# Mutating a minibinder against a ChaB family protein

The target is a ChaB family protein, with this sequence: MPYQSNDELPESVRNNLPKHAQDIYRKAFNSAWDEYKNPEDRRGNDSREEVAHKVAWSAVKNEYHKEEGEWVRDES

The starting design is an 80-residue minibinder: DNNSLKKPSKADRKRMLSIFNKTLARFKKKLPPKEFKKLSSSILVVLKNARSTSEFIRKTLDVVEDSSEAFELFMDVLEE

Predicted starting complex, target first:
Amino acid sequence: MPYQSNDELPESVRNNLPKHAQDIYRKAFNSAWDEYKNPEDRRGNDSREEVAHKVAWSAVKNEYHKEEGEWVRDES
Amino acid sequence: DNNSLKKPSKADRKRMLSIFNKTLARFKKKLPPKEFKKLSSSILVVLKNARSTSEFIRKTLDVVEDSSEAFELFMDVLEE
């Protein structure tokens, strides 16, 4: 498992996202890491880690947006 | 050993350079010139030494750790 806790996340993620968004990032990263284990499931020459970061970032933006310099959870 | 440092593959070199150029273009448009100059210099060093796209991404994330705007711009490039 690449990230077993939020403390293992990159400093840039930990410094720039609120705690709940970090949980989303980590869970989506780990899920994508497992899903894209095989190179054949990846686009082009994307590495397993690159794909996992892309999916994690998309997952965060699916629930959060930035407002006046702050990450705010989306309301449906 | 310095001679044991792996060269990135052609595909990795192309991918890293694409990410680098797009990232710096966004940085130049959005960041103050002093911050742009500092970050671009640091990321250029990462580009020159990275052995794979994964290493380039990890080390660039380290470079942008203290700038939320730079972090977001870089992550948006990856998502493209």

Every structure and every effect on binding described here comes from computation rather than from experiment.

## I57R

The first candidate, I57R in the binder's third helix, is predicted to diminish binding sharply. In the starting design, I57 rests against the target's E50. Arginine might seem a natural partner for a glutamate, but the mutant has no reliably modelled pose, so its contacts are unknown. The site may need a compact nonpolar side chain and lack room for a long, charged one. The starting design remains the baseline.

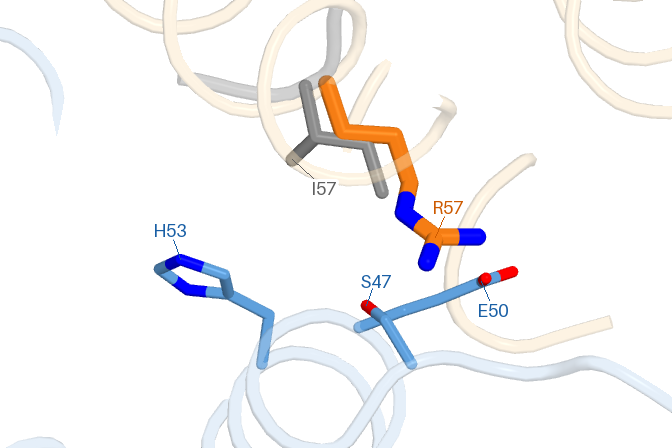
I57R laid onto the earlier design's pose, with the old side chain in gray, the new one in orange and target residues S47, E50 and H53 in blue. These views use one predicted model apiece and draw its polar contacts as dashes; the text follows the consensus of the predictions, so the two can differ.

## L61K

Predicted affinity decreases with L61K, one turn further along the same helix. The leucine sits against the target's P10 and S12, with a backbone hydrogen bond to S12. The lysine version cannot be placed on the target with confidence. A likely difficulty is the cost of taking a charge out of water to cover a proline ring. The baseline keeps its leucine.

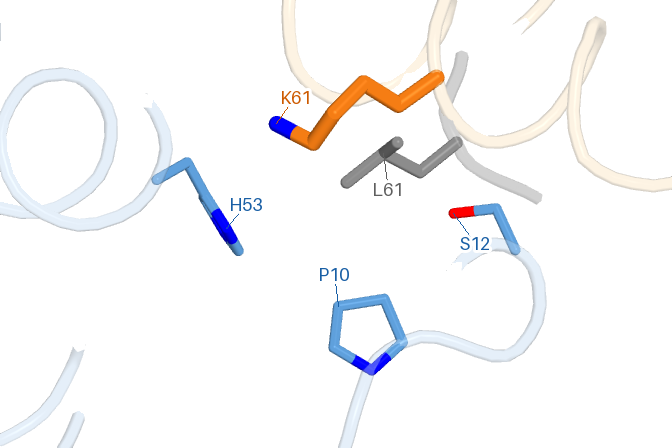
L61K beside target residues P10, S12 and H53.

## S54D and L61M

Together, S54D and L61M in the third helix are predicted to boost binding. D54 preserves the serine's hydrogen bond to the target's S47, although it brings a negative charge near the target's E49. M61 still covers the target's P10 but trades the S12 contacts for packing against H53. Elsewhere, the binder's A11 loses touch with the target's N45.

Flexible, nonpolar methionine may fit this surface better than branched leucine, but the mutations arrive together, so neither can take the credit. Both enter the baseline.

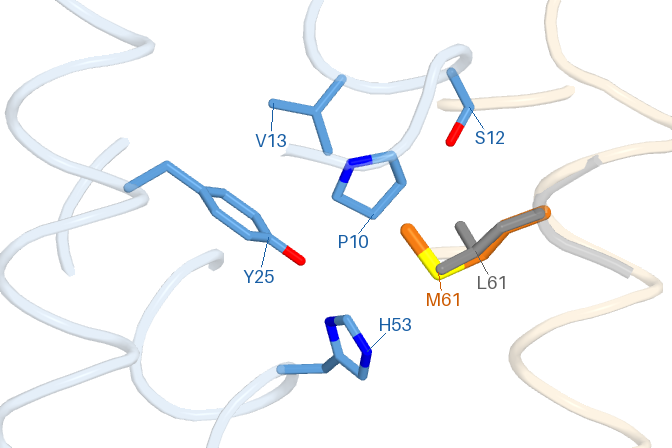
L61M among target residues P10, S12, V13, Y25 and H53.

## E65A

E65A, in the loop between the binder's third and fourth helices, is expected to enhance affinity. Like the glutamate, alanine lies against the target's E11 and S12, and backbone hydrogen bonding now extends to the target's N15 as well as N16. The benefit plausibly comes from removing a negative charge beside E11, even though the binder's D66 now approaches that residue. The mutation is carried forward.

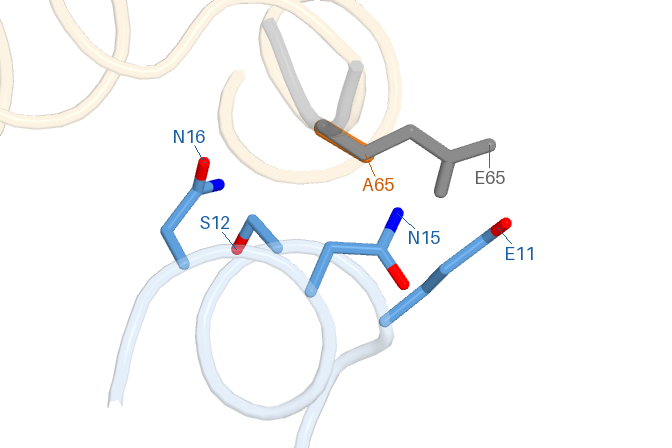
E65A with target residues E11, S12, N15 and N16.

## L78Q

The candidate carrying L78Q, in the fourth helix, is predicted to bind more weakly. Leucine only grazes the target's H53 and K54, and glutamine grazes K54 alone. Nearby, the binder's S68 and F71 gain contacts with the target's N16 and L17, while its E72 loses packing against the target's W57 and its E79 loses a hydrogen bond to S58. A polar residue here may disturb how the helix sits. The mutation is dropped.

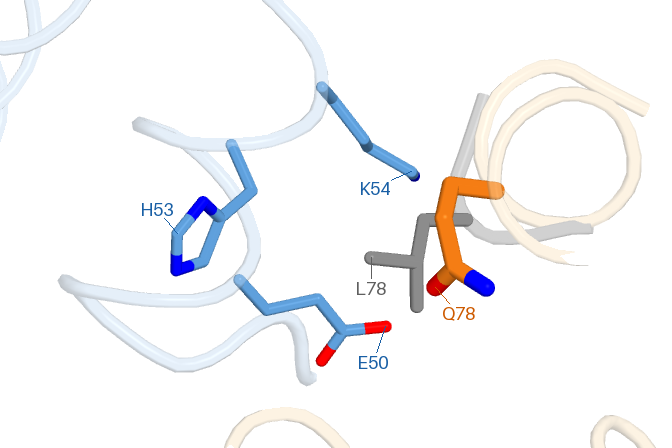
L78Q near target residues E50, H53 and K54.

## T53I

Predicted affinity increases with T53I in the third helix. Threonine and isoleucine both make only glancing contact with the target's S47 and E50, and the binder's R15 shifts its packing from the target's E50 to N45. These contacts do not explain the gain, though isoleucine's greater preference for a helix could contribute. I53 joins the baseline.

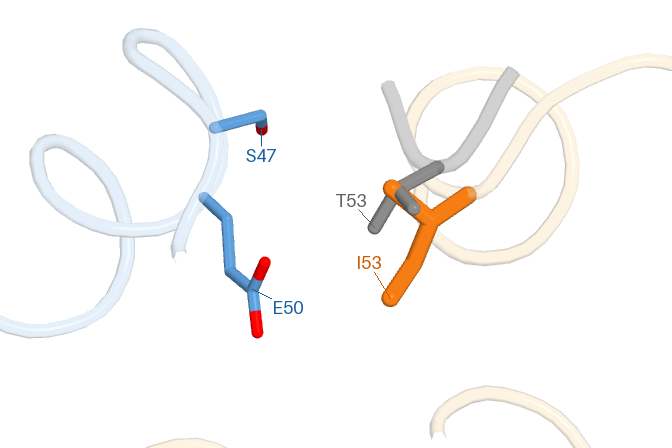
T53I next to target residues S47 and E50.

## M61T

M61T is predicted to be severely damaging. Methionine reaches from the third helix to the target's P10 and H53, whereas threonine only skims P10 and S12. Together with the lysine result, this suggests that binder position 61 needs a side chain that is both sizeable and nonpolar. Methionine stays.

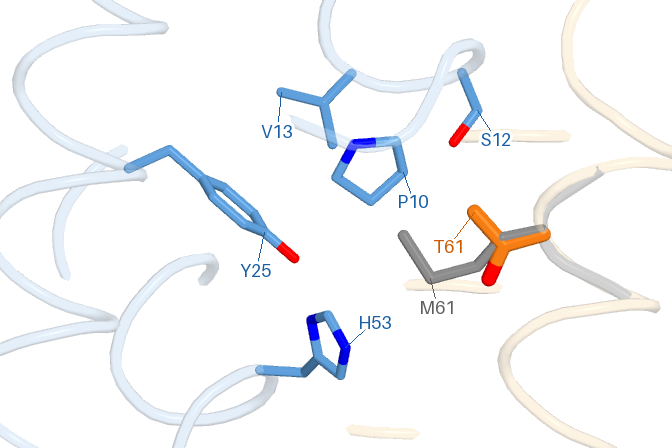
M61T among target residues P10, S12, V13, Y25 and H53.

## E79D

E79D, at the end of the fourth helix, is predicted to be tolerated. The shorter aspartate keeps the packing against the target's W57 and the salt bridge to K61, but no longer touches or hydrogen-bonds to S58. Meanwhile, the binder's S68 gains a backbone hydrogen bond to the target's N16, and its E72 stops packing against the target's K66. The S58 interaction appears dispensable, or easily offset. With no gain, the baseline stands.

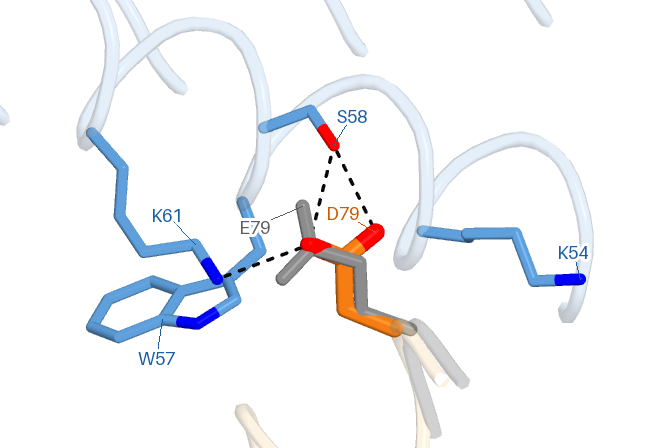
E79D with target residues K54, W57, S58 and K61.

## R15E

The charge reversal R15E, in the first helix, leaves predicted affinity essentially unchanged. Arginine forms salt bridges with the target's D46 and E50, leans on N45 and hydrogen-bonds to its backbone. Glutamate gives all of this up and puts a negative charge near those acids.

There is some possible compensation: the arginine's like-charge pairing with the target's K54 disappears, and the binder's S68 gains a backbone hydrogen bond to the target's N16. Salt bridges can also be worth little when water competes for the charges. The baseline retains R15.

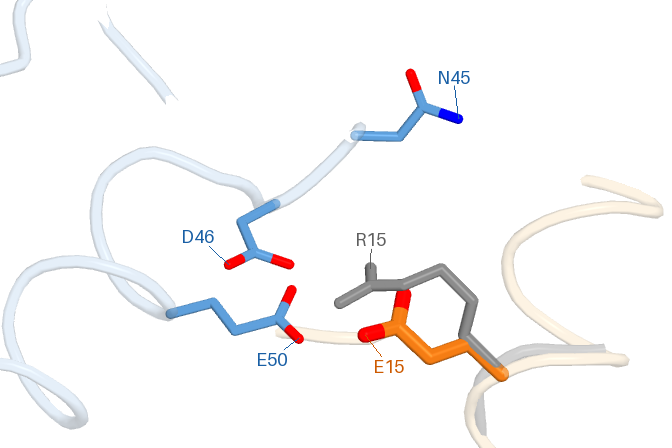
R15E beside target residues N45, D46 and E50.

## L78F

L78F is expected to reduce affinity. Where leucine only brushes the target's K54, phenylalanine presses against both K54 and E50. More contact does not help here, perhaps because the bulky ring crowds these charged residues without offering them a hydrogen-bonding partner. The candidate is set aside.

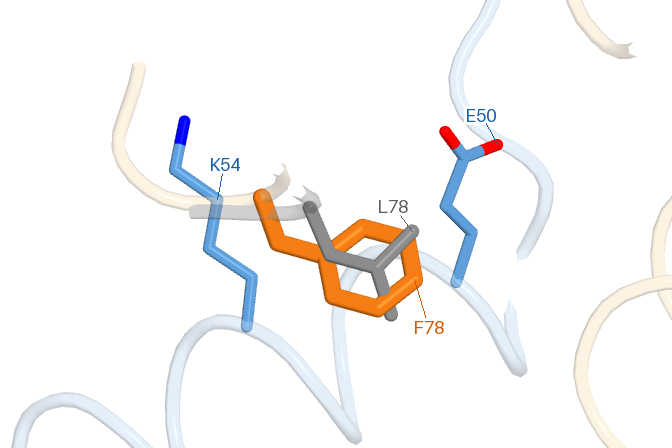
L78F with target residues E50 and K54.

## A65Q

The loop mutation A65Q is predicted to be neutral. Glutamine keeps alanine's packing against the target's E11 and S12 and the backbone hydrogen bond to N16, while its side chain takes over the bond to N15. The binder's D66 also moves away from E11. Since glutamine is about as large as the original glutamate yet matches alanine, charge rather than size is the likely drawback of E65. Alanine remains in the baseline.

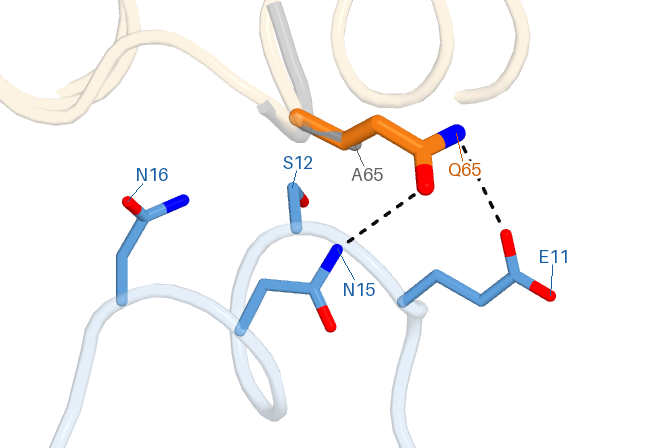
A65Q alongside target residues E11, S12, N15 and N16.

## E69D

E69D, early in the fourth helix, is predicted to be advantageous. The glutamate has no lasting contact with the target, but aspartate forms a salt bridge with the target's K66. The binder's S68 adds a backbone hydrogen bond to the same lysine, while its E72 loses contact with the target's W57. The shorter side chain seems to hold the same charge in a more useful place. This candidate becomes the baseline.

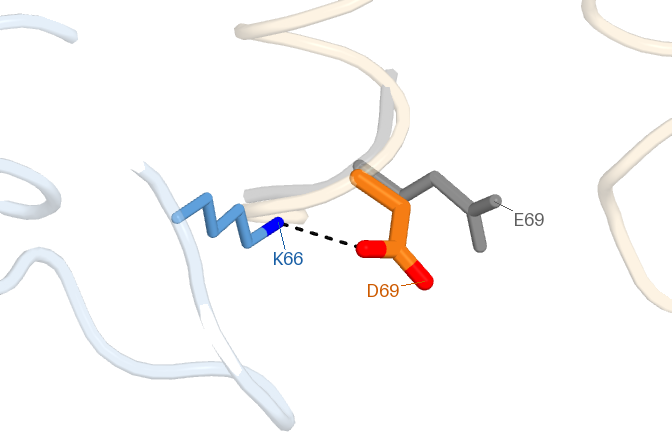
E69D and target residue K66.

## E79A

Predicted binding hardly changes with E79A. Alanine gives up the hydrogen bond to the target's S58 and the salt bridge to K61, and sits against K54 and W57. The binder's E72 regains contact with W57 and switches its salt bridge from the target's K66 to K61, which may cushion the loss. The baseline keeps E79.

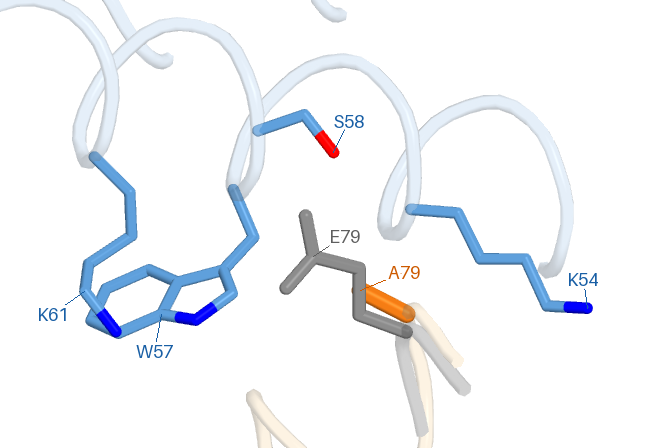
E79A near target residues K54, W57, S58 and K61.

## D12N

D12N, in the first helix, is expected to have little effect on affinity. Neither aspartate nor asparagine engages the target consistently, so there is no stable interaction for the loss of charge to disturb. The mutation is not kept.

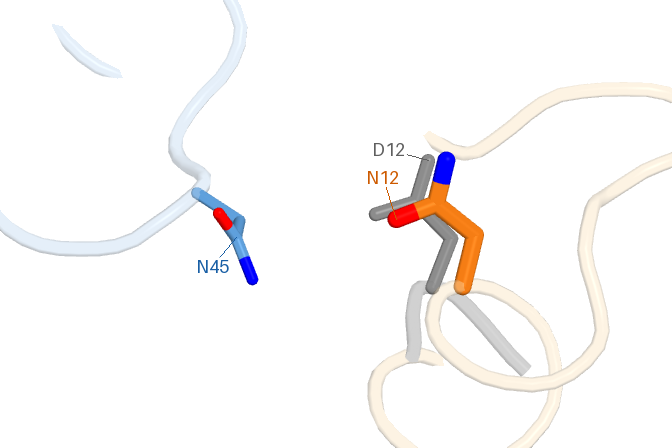
D12N shown with target residue N45.

## L78V

L78V is predicted to be tolerated. Valine, like leucine, makes only light contact with the target's K54. Given the glutamine and phenylalanine results, this binder position seems to prefer a modestly sized aliphatic side chain. The baseline is unchanged.

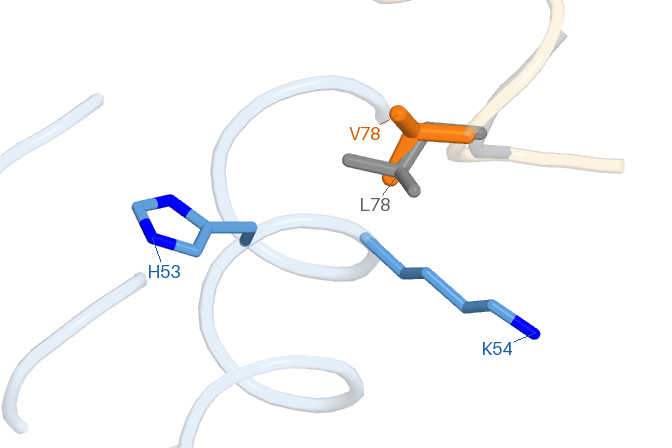
L78V beside target residues H53 and K54.

## K34A and L78V

A candidate combining K34A and L78V is predicted to bind about as tightly as the baseline. Position 34, in the binder's second helix, has no persistent target contact as either lysine or alanine, and V78 again just grazes the target's K54. Because L78V alone is neutral, K34A appears neutral too. Neither is carried forward.

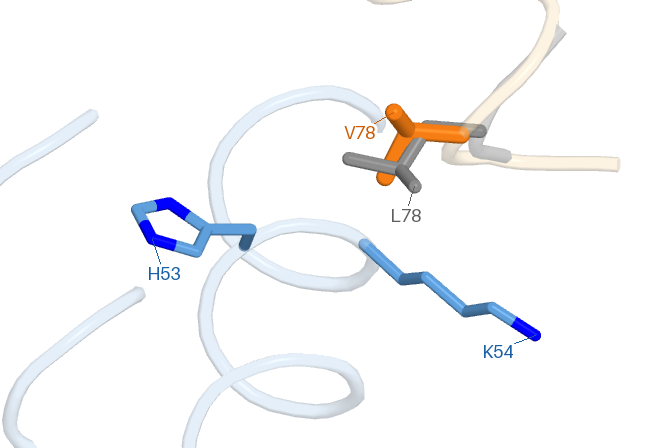
L78V in the double mutant, with target residues H53 and K54.

## L78D

Predicted affinity decreases steeply with L78D. Like leucine, aspartate scarcely reaches the target's K54, and no salt bridge forms between them. Instead, the binder shifts on the target. Its R15 trades salt bridges with the target's D46 and E50 for packing against S47, and its D54 loses the hydrogen bond to S47.

New contacts, from the binder's I19 to the target's E50 and from its K22 to D46, evidently do not compensate. A charge at this normally nonpolar position may upset the packing that supports the pose. Leucine stays.

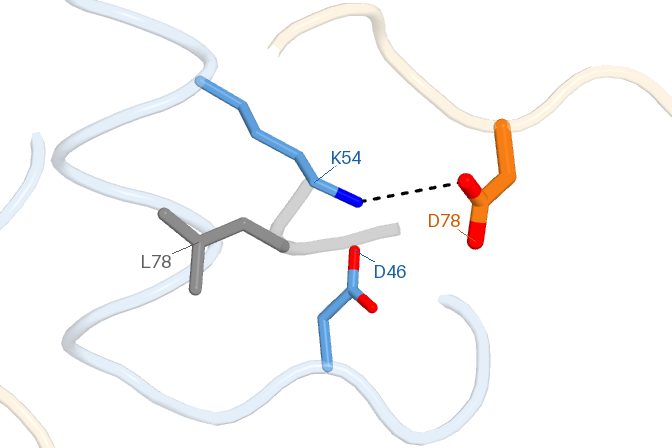
L78D with target residues D46 and K54, the old binder laid onto the new pose.

## D12G

D12G leaves predicted affinity about where it is. Glycine, like aspartate, makes no sustained contact with the target, and its tendency to loosen helices has no evident cost at this spot in the first helix. The baseline keeps D12.

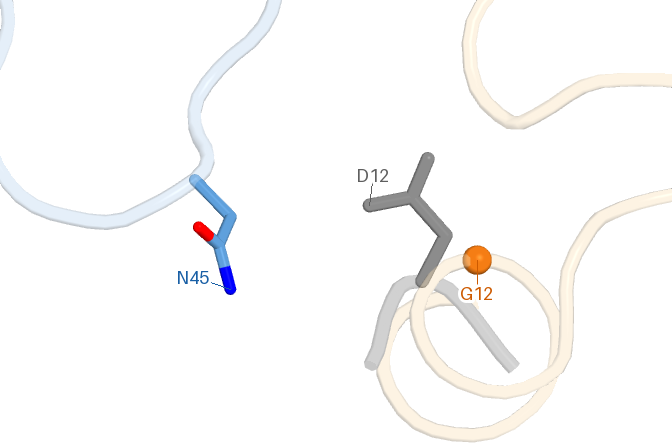
D12G shown with target residue N45.

## The final design

The best design carries T53I, S54D, L61M, E65A and E69D. It is predicted to bind far more tightly than the starting design, and its interface is modelled with confidence.

Its sequence is: DNNSLKKPSKADRKRMLSIFNKTLARFKKKLPPKEFKKLSSSILVVLKNARSIDEFIRKTMDVVADSSDAFELFMDVLEE

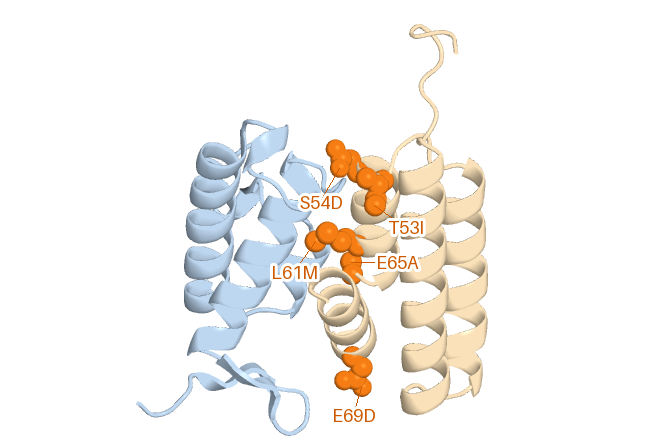
The whole final complex, with the target in pale blue, the binder in pale orange and the side chains that differ from the start as orange spheres.

## What this target wants from a binder

The predictions favor nonpolar anchors on the binder's third helix: isoleucine at 57 against the target's E50, and a sizeable side chain such as methionine at 61 against the target's P10 and H53. Isoleucine is also preferred to threonine at binder position 53, while aspartate at 54 is supported only in combination with M61.

On the fourth helix, the binder's F71 and M75 cover the target's W57 and nearby residues, including V13 and Y25, although no candidate tests them. Around them, the binder's D69 and E72 pair with the target's K66, and its D76 and E79 pair with K61. Aspartate is favored over glutamate at 69, whereas 79 also accepts aspartate or alanine. Binder position 65 does best uncharged, and position 78 with leucine or valine. The mutations tried at 12, 15 and 34 matter little, despite the salt bridges made by R15.

The predictions argue against a positive charge at binder position 57 or 61, a short polar residue at 61, and an acid at 65 beside the target's E11. They also disfavor a polar, aromatic or especially acidic side chain at 78, a position that is sensitive even though its leucine hardly meets the target.